Biochemist: The target is a DUF952 domain-containing protein from Chytriomycetaceae: MTSQFVYKILTTSQWPIDASKAFPTPIDERDNFVHLSTAVQAHRVASLFYSNEKTIIILTIPVANIKEGELVWEAPVHPAPIPGQEAAPPSTELYPHLYGKLTQELIGRVTEVSQNAEGKWEFTLE

The starting antibody Fv is: VH: EVQLQQSGAELVRPGALVKLSCKASGFSSTYRPIHWVKQRPEQGLELIGWIVIANGKTIYDPKFQDKASITADTSSNTAYLQLSSLTSEDTAVYYCARGLRHILEYWGQGTTLTVSS VL: DIKMTQSPSSMSASLGESVTITCKASRDIEYAISWYQQKPWKSPKTLIYYANRLEDGVPSRFSGSGSGQDYSLTISSLESDDTATYYCLQAYSELWTFGSGTKLELK

The two are predicted to dock like this:
């Protein structure tokens, strides 16, 4: 199955992106790539790392907009693999990383979402 | 098709300055860091620091901060390691390596530096 | 920075045996460790990354394990070609740190 889209989650203070910078978030700056997600991964990322935000911004980025070779599927950085399992890390899951500049030209859609009354993220992505 | 080509061996006197190069070819992005690694004869590997060629961002091991200067030329996709005030302790093989997160995936062939009085 | 304590510093073993090399990090590095093999006069070669993921072309008799601060490389069914020095590398912090290396000799 080939995903046609990858996603970037931002806080409302991180949007609009600063055109003078390659990386929209501090963790992107730390790691020297833009952290992206698949649709399934985006829900987990919102729950794990954005639970203290009332509203987030989700950027939909068509893979076709990304320069060939700049999108790299790699082992996660600071997502929690299941700890303590000597036989294996529990996941072979790969995350999309943009080794390039996140520009407005890459963005296909901007979606603003808020937590529901139960403090949970409910949104649908392609 | 990713290659890291390093400059040739150097024989230099104590107190001199040397600039080593590492040309990256076959890369689609200049945002992946280039690491410089020192290995003295019969010794282990030590990271000197790294550079992101695209924007010049560098990080140094404090041990090397007064010894090494890492720079890059974006137009030639080349990283440089400059070593100053050379002593016999700087006699080593110097590698450049390109990484992704969690891995040094590609290594240059190494440049031998000999500091001899 | 993060210190990597690698042991043993050297070892000898027989063909067909299994050996284990360990690295202890000075803090939890969350599986951000890779293992390298270096033969005399050669650049290092990647064996394993992210604690237990095998690099393409590396035989399955190499395996990695561990969590938190404690990680291991196991080489089963030793072959003469496995004579080399092995290094761990933490990739958790901005500045990555090598272990001191383990020199493996086949009897």
């Amino acid at each position: 199955m080939t995903s046609q889209f990858v996603y970037k989650i931002l806080t409302t203070s991180q949007w609009p992106i600063d055109a003078s910078k390659a990386f929209p978030t501090p963790i992107d700056e730390r790691d020297n790539f833009v952290h992206l997600s698949t649709a399934v991964q985006a829900h987990r990322v919102a729950s794990l790392f954005y639970s203290n935000e009332k509203t987030i911004i989700i950027l939909t980025i068509p893979v076709a907009n990304i320069k060939e070779g700049e999108l790299v599927w790699e082992a996660p950085v600071h997502p929690a693999p299941i700890p303590g399992q000597e036989a294996a890390p529990p996941s072979t899951e790969l995350y999309p990383h943009l080794y390039g500049k996140l520009t407005q030209e890459l963005i296909g859609r901007v979606t603003e979402v808020s937590q529901n009354a139960e403090g949970k993220w409910e949104f649908t992505l392609e | 098709e990713v290659q890291l080509q390093q400059s040739g061996a150097e024989l230099v006197r104590p107190g001199a300055l040397v600039k080593l190069s590492c040309k990256a070819s076959g890369f689609s992005s200049t945002y992946r860091p280039i690491h410089w690694v020192k290995q003295r004869p019969e010794q282990g590997l030590e990271l000197i620091g790294w550079i992101v060629i695209a924007n010049g961002k560098t990080i140094y091991d404090p041990k090397f901060q007064d010894k090494a200067s890492i720079t890059a030329d974006t137009s030639s996709n080349t990283a440089y390691l400059q070593l100053s005030s050379l002593t016999s302790e700087d006699t080593a093989v110097y590698y450049c390596a390109r990484g992704l997160r969690h891995i040094l995936e590609y290594w240059g062939q190494g440049t031998t530096l000999t500091v001899s009085s | 920075d993060i210190k990597m304590t690698q042991s043993p510093s050297s070892m000898s073993a027989s063909l067909g045996e299994s050996v284990t090399i360990t690295c202890k990090a000075s803090r939890d590095i969350e599986y951000a460790i890779s293992w390298y093999q270096q033969k005399p006069w050669k650049s290092p070669k990647t064996l394993i990354y992210y604690a237990n993921r095998l690099e393409d072309g590396v035989p399955s008799r190499f395996s990695g394990s561990g969590s938190g601060q404690d990680y291991s490389l196991t080489i089963s069914s030793l072959e003469s070609d496995d004579t080399a020095t092995y290094y761990c590398l933490q990739a958790y912090s901005e500045l990555w740190t090598f272990g001191s290396g383990t020199k493996l000799e086949l009897k």

Structural biologist: Structures and outcomes alike are computed rather than measured, with each effect drawn from a comparison of predicted interfaces.

Biochemist: Numbering sequentially along the heavy (H:) and light (L:) chains, what do H:R32M and H:L100N do?

Structural biologist: Predicted affinity increases, making this the running best. H:Met32 rests against target Tyr99, as the arginine did. H:Leu100 lay against target Val72 and Tyr99, whereas asparagine hydrogen-bonds to target Glu74. An amide suits that acidic neighbour, though either substitution could explain the gain.

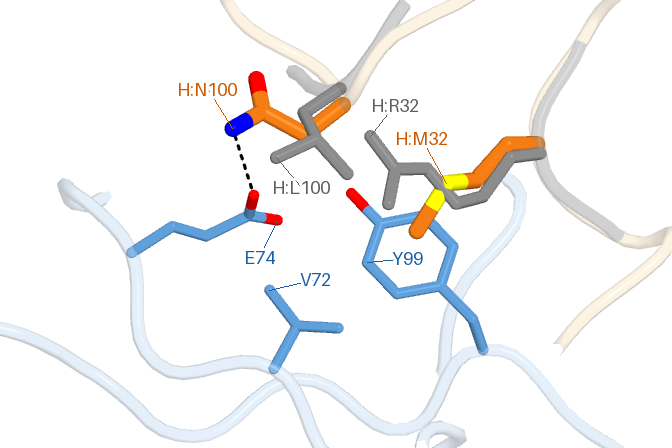
H:L100N and H:R32M near target Val72, Glu74 and Tyr99, with old side chains gray, new ones orange and target residues blue. In every panel, a dashed line is a polar contact in that particular model; some don't hold up in repeat predictions, and the text doesn't count them.

Biochemist: What about H:Y31I with H:N55S?

Structural biologist: Predicted affinity falls sharply, and the antibody cannot be placed reliably. H:Tyr31 sat against target Ala22, Phe23, Tyr99 and Gly100, while H:Asn55 only grazed Phe23. Losing the broad aromatic ring is the likelier cause.

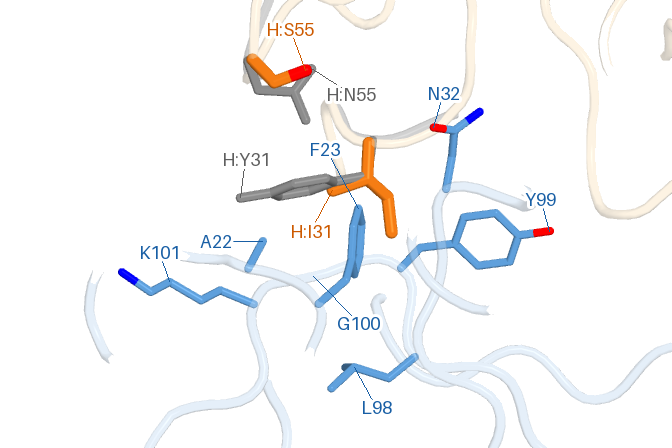
H:Y31I and H:N55S overlaid on the earlier pose, near target Phe23 and Tyr99.

Biochemist: And H:S28E with H:P33L?

Structural biologist: The pair is predicted to be strongly deleterious, leaving no trustworthy pose. H:Ser28 hydrogen-bonded to the backbone of target Gly69, between Glu68 and Glu70, which might repel another acid. H:Pro33 only brushed target Asn32 but may shape CDR-H1.

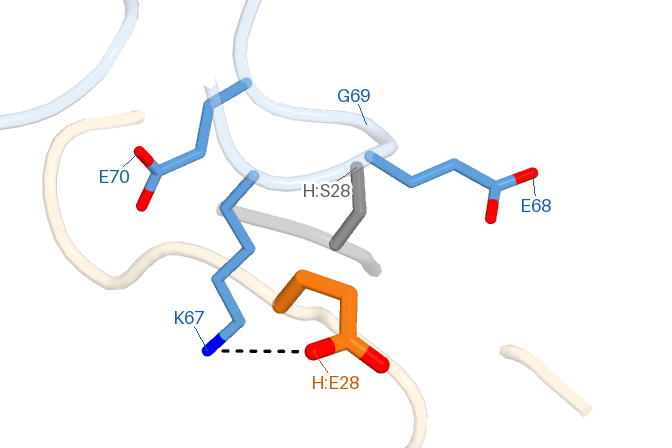
H:S28E beside target Lys67, Glu68, Gly69 and Glu70.

Biochemist: How do H:S28T and L:Y50I fare?

Structural biologist: They are predicted to be neutral, so the running best stands. Threonine retains a hydroxyl and the bond to target Gly69. L:Tyr50 covered target Ala75, Pro76 and Pro90, while the smaller isoleucine reaches only Pro90. H:Asn100 also loses target Glu74, at no evident net cost.

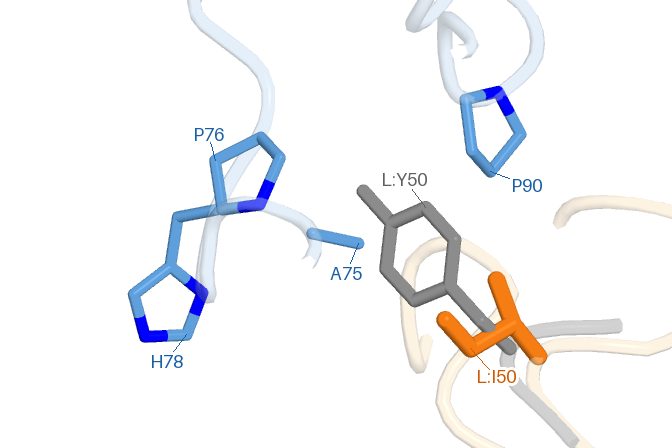
L:Y50I near target Ala75, Pro76 and Pro90.

Biochemist: What happens with H:S28R and H:P33R?

Structural biologist: Predicted affinity decreases. H:Arg28 touches target Gly69 without serine's hydrogen bond, and H:Arg33 merely skims target Glu29, Arg30 and Asn32. The antibody shifts, giving H:Arg101 a salt bridge to target Glu74 but breaking the bonds from H:Lys57 to target Asn32 and H:Asn100 to Glu74. Long side chains may fit poorly here.

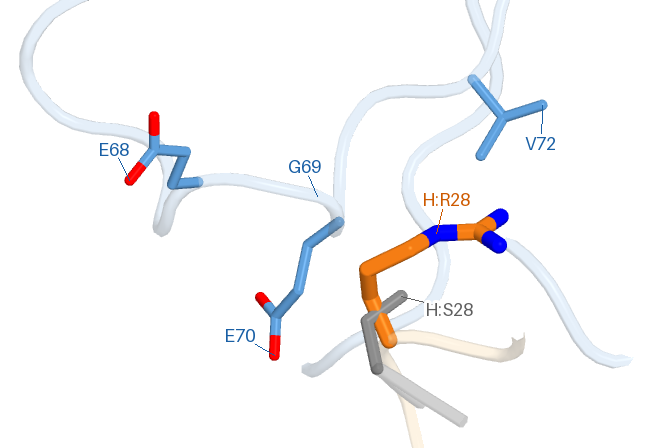
H:S28R beside target Glu68, Gly69 and Glu70.

Biochemist: Suppose H:S28T comes with H:N100G and H:H102N?

Structural biologist: Predicted affinity falls steeply. H:Thr28 holds target Gly69, but glycine has no side chain to bond with target Glu74, and H:Asn102 loses histidine's bonds to the backbone of target Ala75 and Pro76. CDR-H3 seems to loosen in this combination.

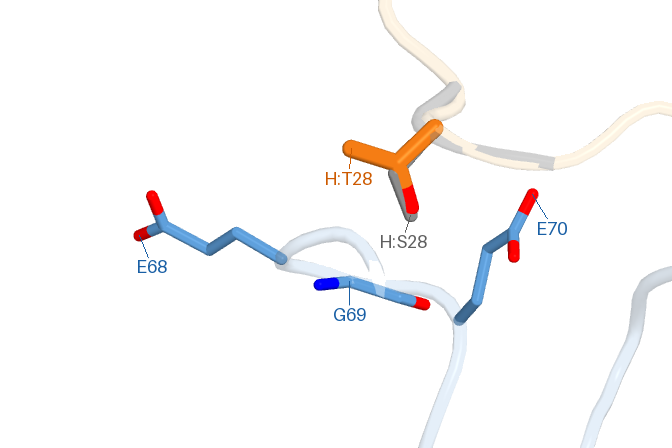
H:S28T next to target Gly69.

Biochemist: What of H:S28T and L:Y50I together with L:E94Q and L:W96F?

Structural biologist: Predicted affinity rises, and all four enter the running best. The first two were neutral together, which points to the CDR-L3 pair. L:Glu94 simply lay against target Arg30, whereas glutamine, whose amide can donate a hydrogen bond, also bonds to its backbone. Neither residue at L:96 makes steady contact. H:Lys57 gains a salt bridge to target Glu29.

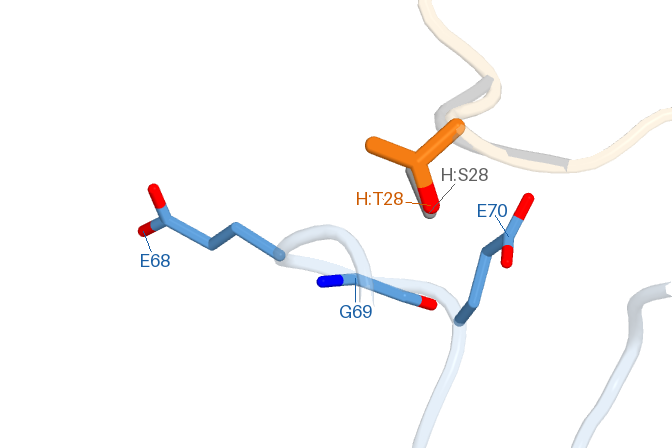
H:S28T with target Glu68, Gly69 and Glu70.

Biochemist: How about H:V52P, L:Y31W, L:I50V and L:Y92D?

Structural biologist: There is a large decrease in predicted affinity. L:Trp31 spreads beyond tyrosine's contacts with target Ala88 to Pro90, adding Pro79 and Ala87. H:Pro52 and L:Val50 retain target Asn32 and Pro90, respectively, but L:Asp92 largely gives up tyrosine's hold on target His78. The antibody moves, and CDR-H1 loses its bonds to target Gly69 and Tyr99, which may outweigh the added packing.

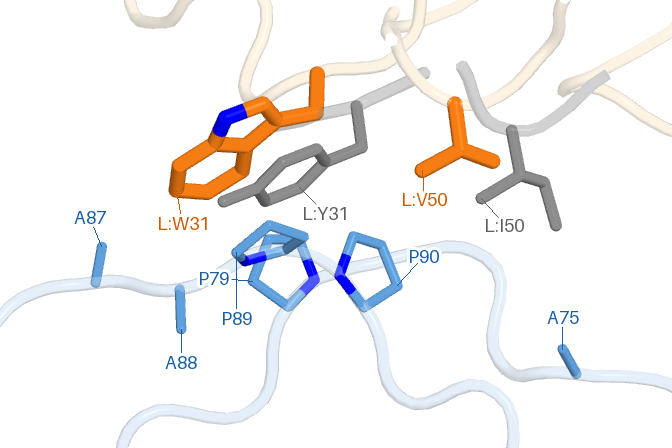
L:Y31W and L:I50V near target Pro79, Pro89 and Pro90.

Biochemist: What do H:N100G and H:I103R give?

Structural biologist: They are predicted to be beneficial and join the running best. Glycine gives up asparagine's bond to target Glu74, but the H:Arg101 backbone now bonds there, and that residue settles against target Phe33, away from the like-charged Arg30. Neither residue at H:103 steadily touches the target. Glycine also appeared in a much poorer variant, so context apparently matters.

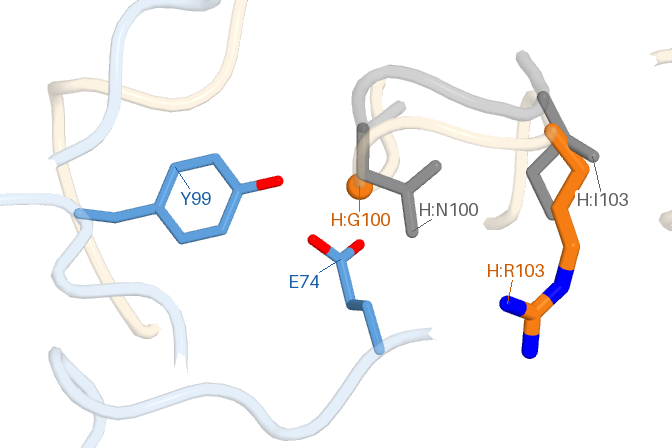
H:N100G and H:I103R with target Glu74 and Tyr99.

Biochemist: And going back with H:T28S, H:M32R and H:G100L?

Structural biologist: Predicted affinity decreases. H:Ser28 and H:Arg32 each add a bond to the backbone of target Gly69, and H:Leu100 meets target Val72, Glu74 and Tyr99, where glycine scarcely reached. These richer contacts do not explain the loss.

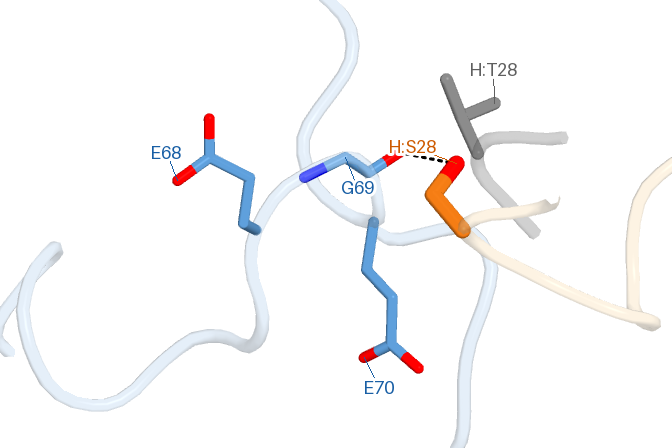
H:T28S beside target Glu68, Gly69 and Glu70.

Biochemist: What comes of H:W50T with H:G100E?

Structural biologist: Predicted affinity falls a long way, and no dependable complex emerges. Glutamate would put a negative charge near target Glu74, which glycine avoided. H:Trp50 only grazed target Asn32, but its bulk may support the surrounding loops.

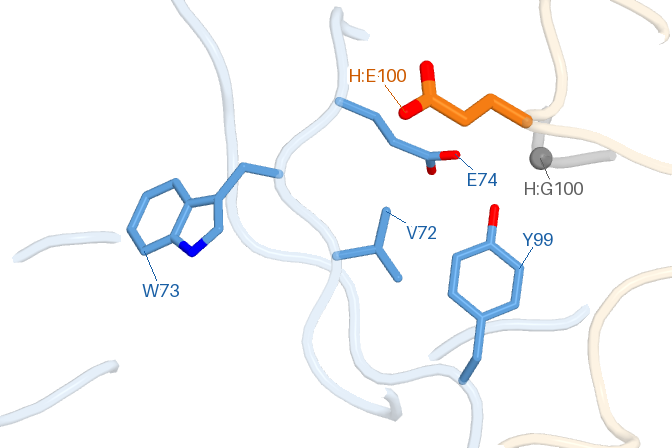
H:G100E near target Val72, Glu74 and Tyr99.

Biochemist: How does the design respond to H:H102N, L:E55A and L:A91V?

Structural biologist: Predicted affinity increases, and this becomes the running best. H:Asn102 preserves histidine's bond to the backbone of target Ala75 and also meets Glu74, although it made little contact in an earlier combination. L:Val91 newly brushes target Val77, while L:55 still makes no steady contact. H:Thr28 now bonds to the backbone of target Glu68, and H:Tyr31 reaches target Lys101. No single substitution can be credited.

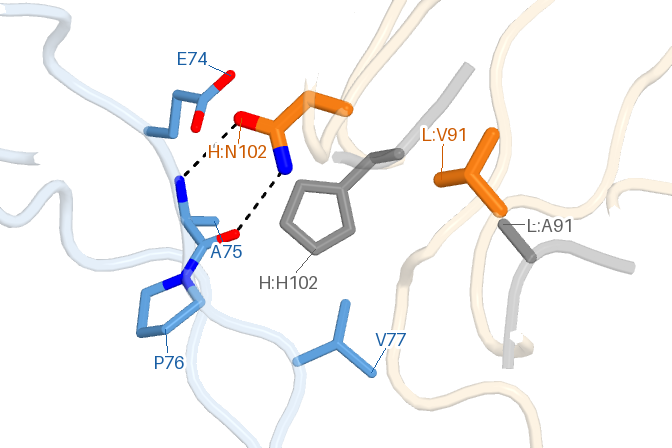
H:H102N and L:A91V along target Glu74, Ala75, Pro76 and Val77.

Biochemist: What about H:Y31D and L:R53T?

Structural biologist: The predicted effect is severely deleterious, with the pose left uncertain. Aspartate puts a small charged group where H:Tyr31 covered a largely nonpolar target patch. Threonine is probably too short to replace L:Arg53, which bonded to the backbone of target Thr92 and leaned on Leu94.

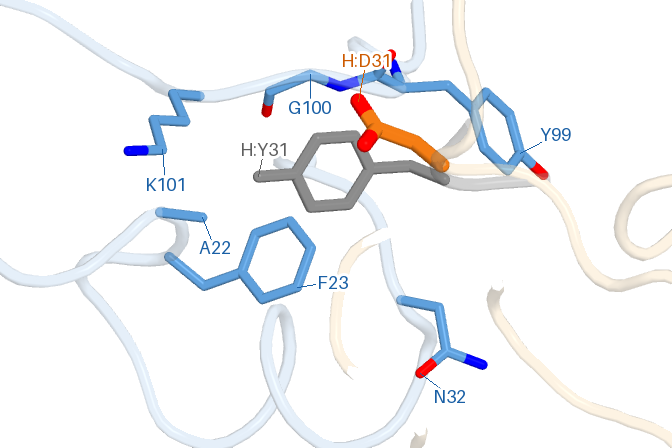
H:Y31D superimposed on the earlier pose, near target Ala22, Phe23 and Tyr99.

Biochemist: And H:Y31M with L:Y31D and L:Y92L?

Structural biologist: Predicted affinity drops markedly. H:Met31 keeps target Phe23 and Tyr99 and gains a backbone bond to Asn32, but loses Ala22, Gly100 and Lys101, suggesting that hydrophobicity alone cannot replace the ring. L:Asp31 and L:Leu92 give up the tyrosines' packing on target Thr92 and Val77, and H:Lys57 releases target Asn32.

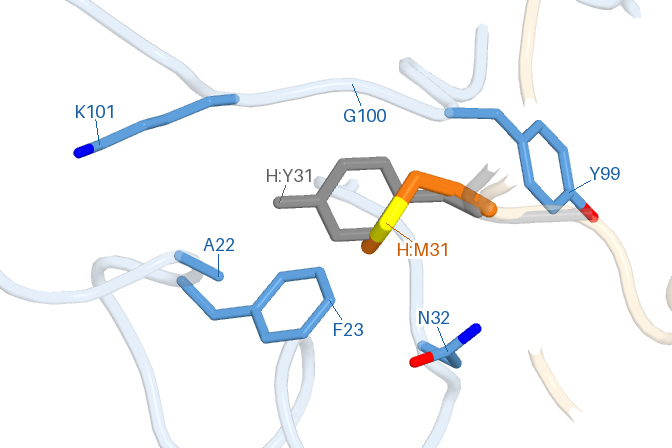
H:Y31M among target Ala22, Phe23, Asn32 and Tyr99.

Biochemist: What follows from H:S29V, H:M32N, H:K57L and L:Y31N?

Structural biologist: A steep fall in predicted affinity, with no credible placement. Valine lacks the hydroxyl of H:Ser29, which bonded to the backbone of target Tyr99. Leucine cannot reproduce the bonds from H:Lys57 to target Glu29, Arg30 and Asn32. The asparagines offer less nonpolar surface than H:Met32 gave target Val72 and Tyr99, or L:Tyr31 gave target Thr92. Any of these could matter.

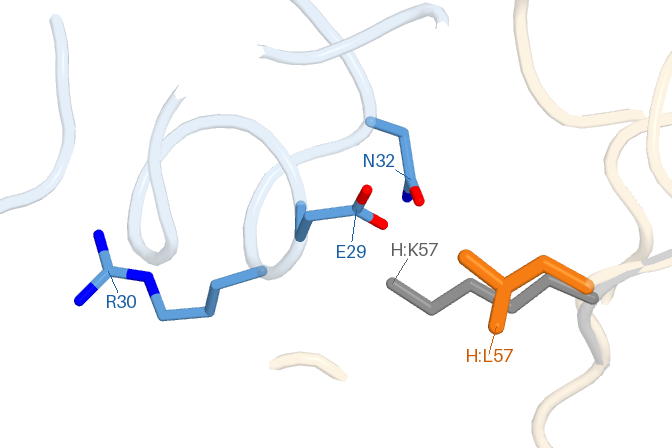
H:K57L laid over the earlier pose, beside target Glu29, Arg30 and Asn32.

Biochemist: How do H:T28S, H:Y31N and L:R53Y turn out?

Structural biologist: Predicted affinity decreases greatly. H:Ser28 loses threonine's bond to target Glu68. H:Asn31 bonds to target Glu70 and the Tyr99 backbone but abandons Ala22 and Phe23, and H:Ser29 lets go of Tyr99. L:Tyr53 keeps the bond to target Thr92 while trading Leu94 for Ala75. The new polar contacts apparently cannot make up for what is lost.

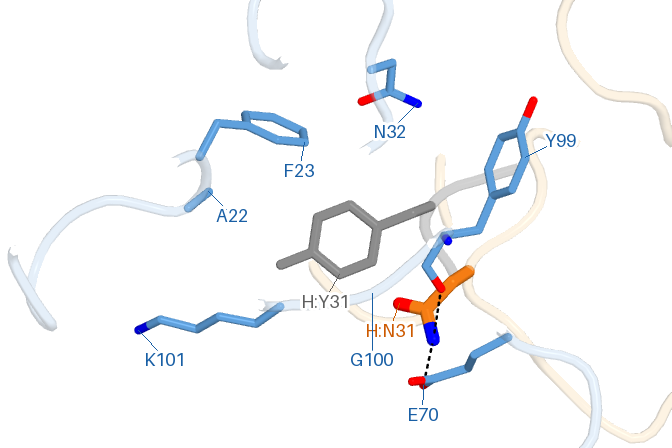
H:Y31N near target Phe23, Glu70 and Tyr99.

Biochemist: What about H:G100M with H:R101L?

Structural biologist: Together they are predicted to be highly deleterious, and the binding mode is unresolved. H:Arg101 lay against target Phe33 and Val77, with its backbone bonded to Glu74. Leucine lacks its reach and charge, and methionine in place of glycine may alter the turn of the loop.

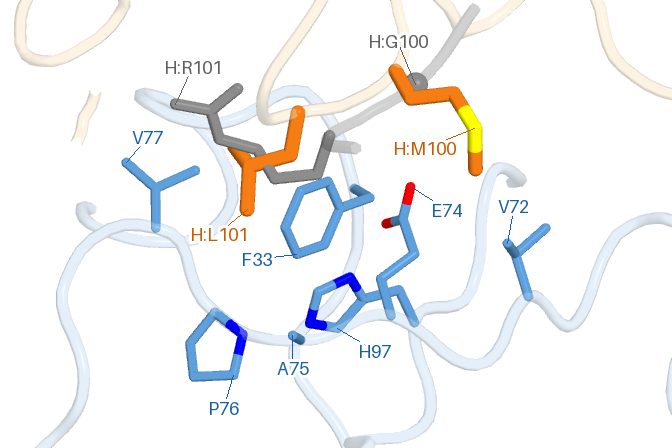
H:R101L and H:G100M near target Phe33, Glu74 and Val77.

Biochemist: Which design comes out best overall?

Structural biologist: The running best from round twelve, with a confidently modelled interface and far higher predicted affinity than the start. It carries H:S28T, H:R32M, H:L100G, H:H102N, H:I103R, L:Y50I, L:E55A, L:A91V, L:E94Q and L:W96F.

Its sequence is: VH: EVQLQQSGAELVRPGALVKLSCKASGFTSTYMPIHWVKQRPEQGLELIGWIVIANGKTIYDPKFQDKASITADTSSNTAYLQLSSLTSEDTAVYYCARGGRNRLEYWGQGTTLTVSS VL: DIKMTQSPSSMSASLGESVTITCKASRDIEYAISWYQQKPWKSPKTLIYIANRLADGVPSRFSGSGSGQDYSLTISSLESDDTATYYCLQVYSQLFTFGSGTKLELK

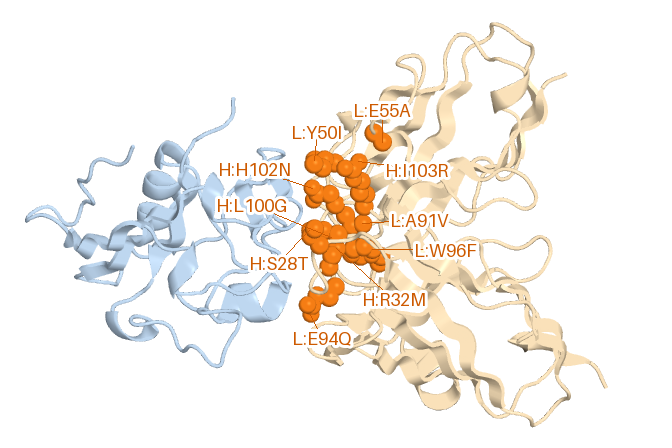
The whole final complex, with the target pale blue, the binder pale orange and side chains that differ from the start as orange spheres.

Biochemist: So what does this target want from a binder?

Structural biologist: The predictions favor tyrosine at H:31, covering target Ala22, Phe23 and Tyr99 to Lys101. Every variant replacing it fares far worse, though each carries other substitutions too. Around it they favor small hydroxyl side chains at H:28 and H:29 for the target backbone, and methionine at H:32 against target Val72 and Tyr99.

They also favor lysine at H:57, bonding to target Glu29, Arg30 and Asn32, and arginine at H:101 against target Phe33 and Val77, flanked in this context by glycine and asparagine. On the light chain, L:Gln94 and L:Arg53 supply hydrogen bonds to the backbone of target Arg30 and Thr92, while L:Tyr31 and L:Tyr92 provide aromatic packing.

The combinations to avoid put acids at H:28, H:31 or H:100, replace H:Pro33 or H:Trp50, or strip the long basic side chains from H:57 or H:101. Since substitutions always come in groups, these preferences remain inferences, and extra contacts alone do not ensure higher predicted affinity.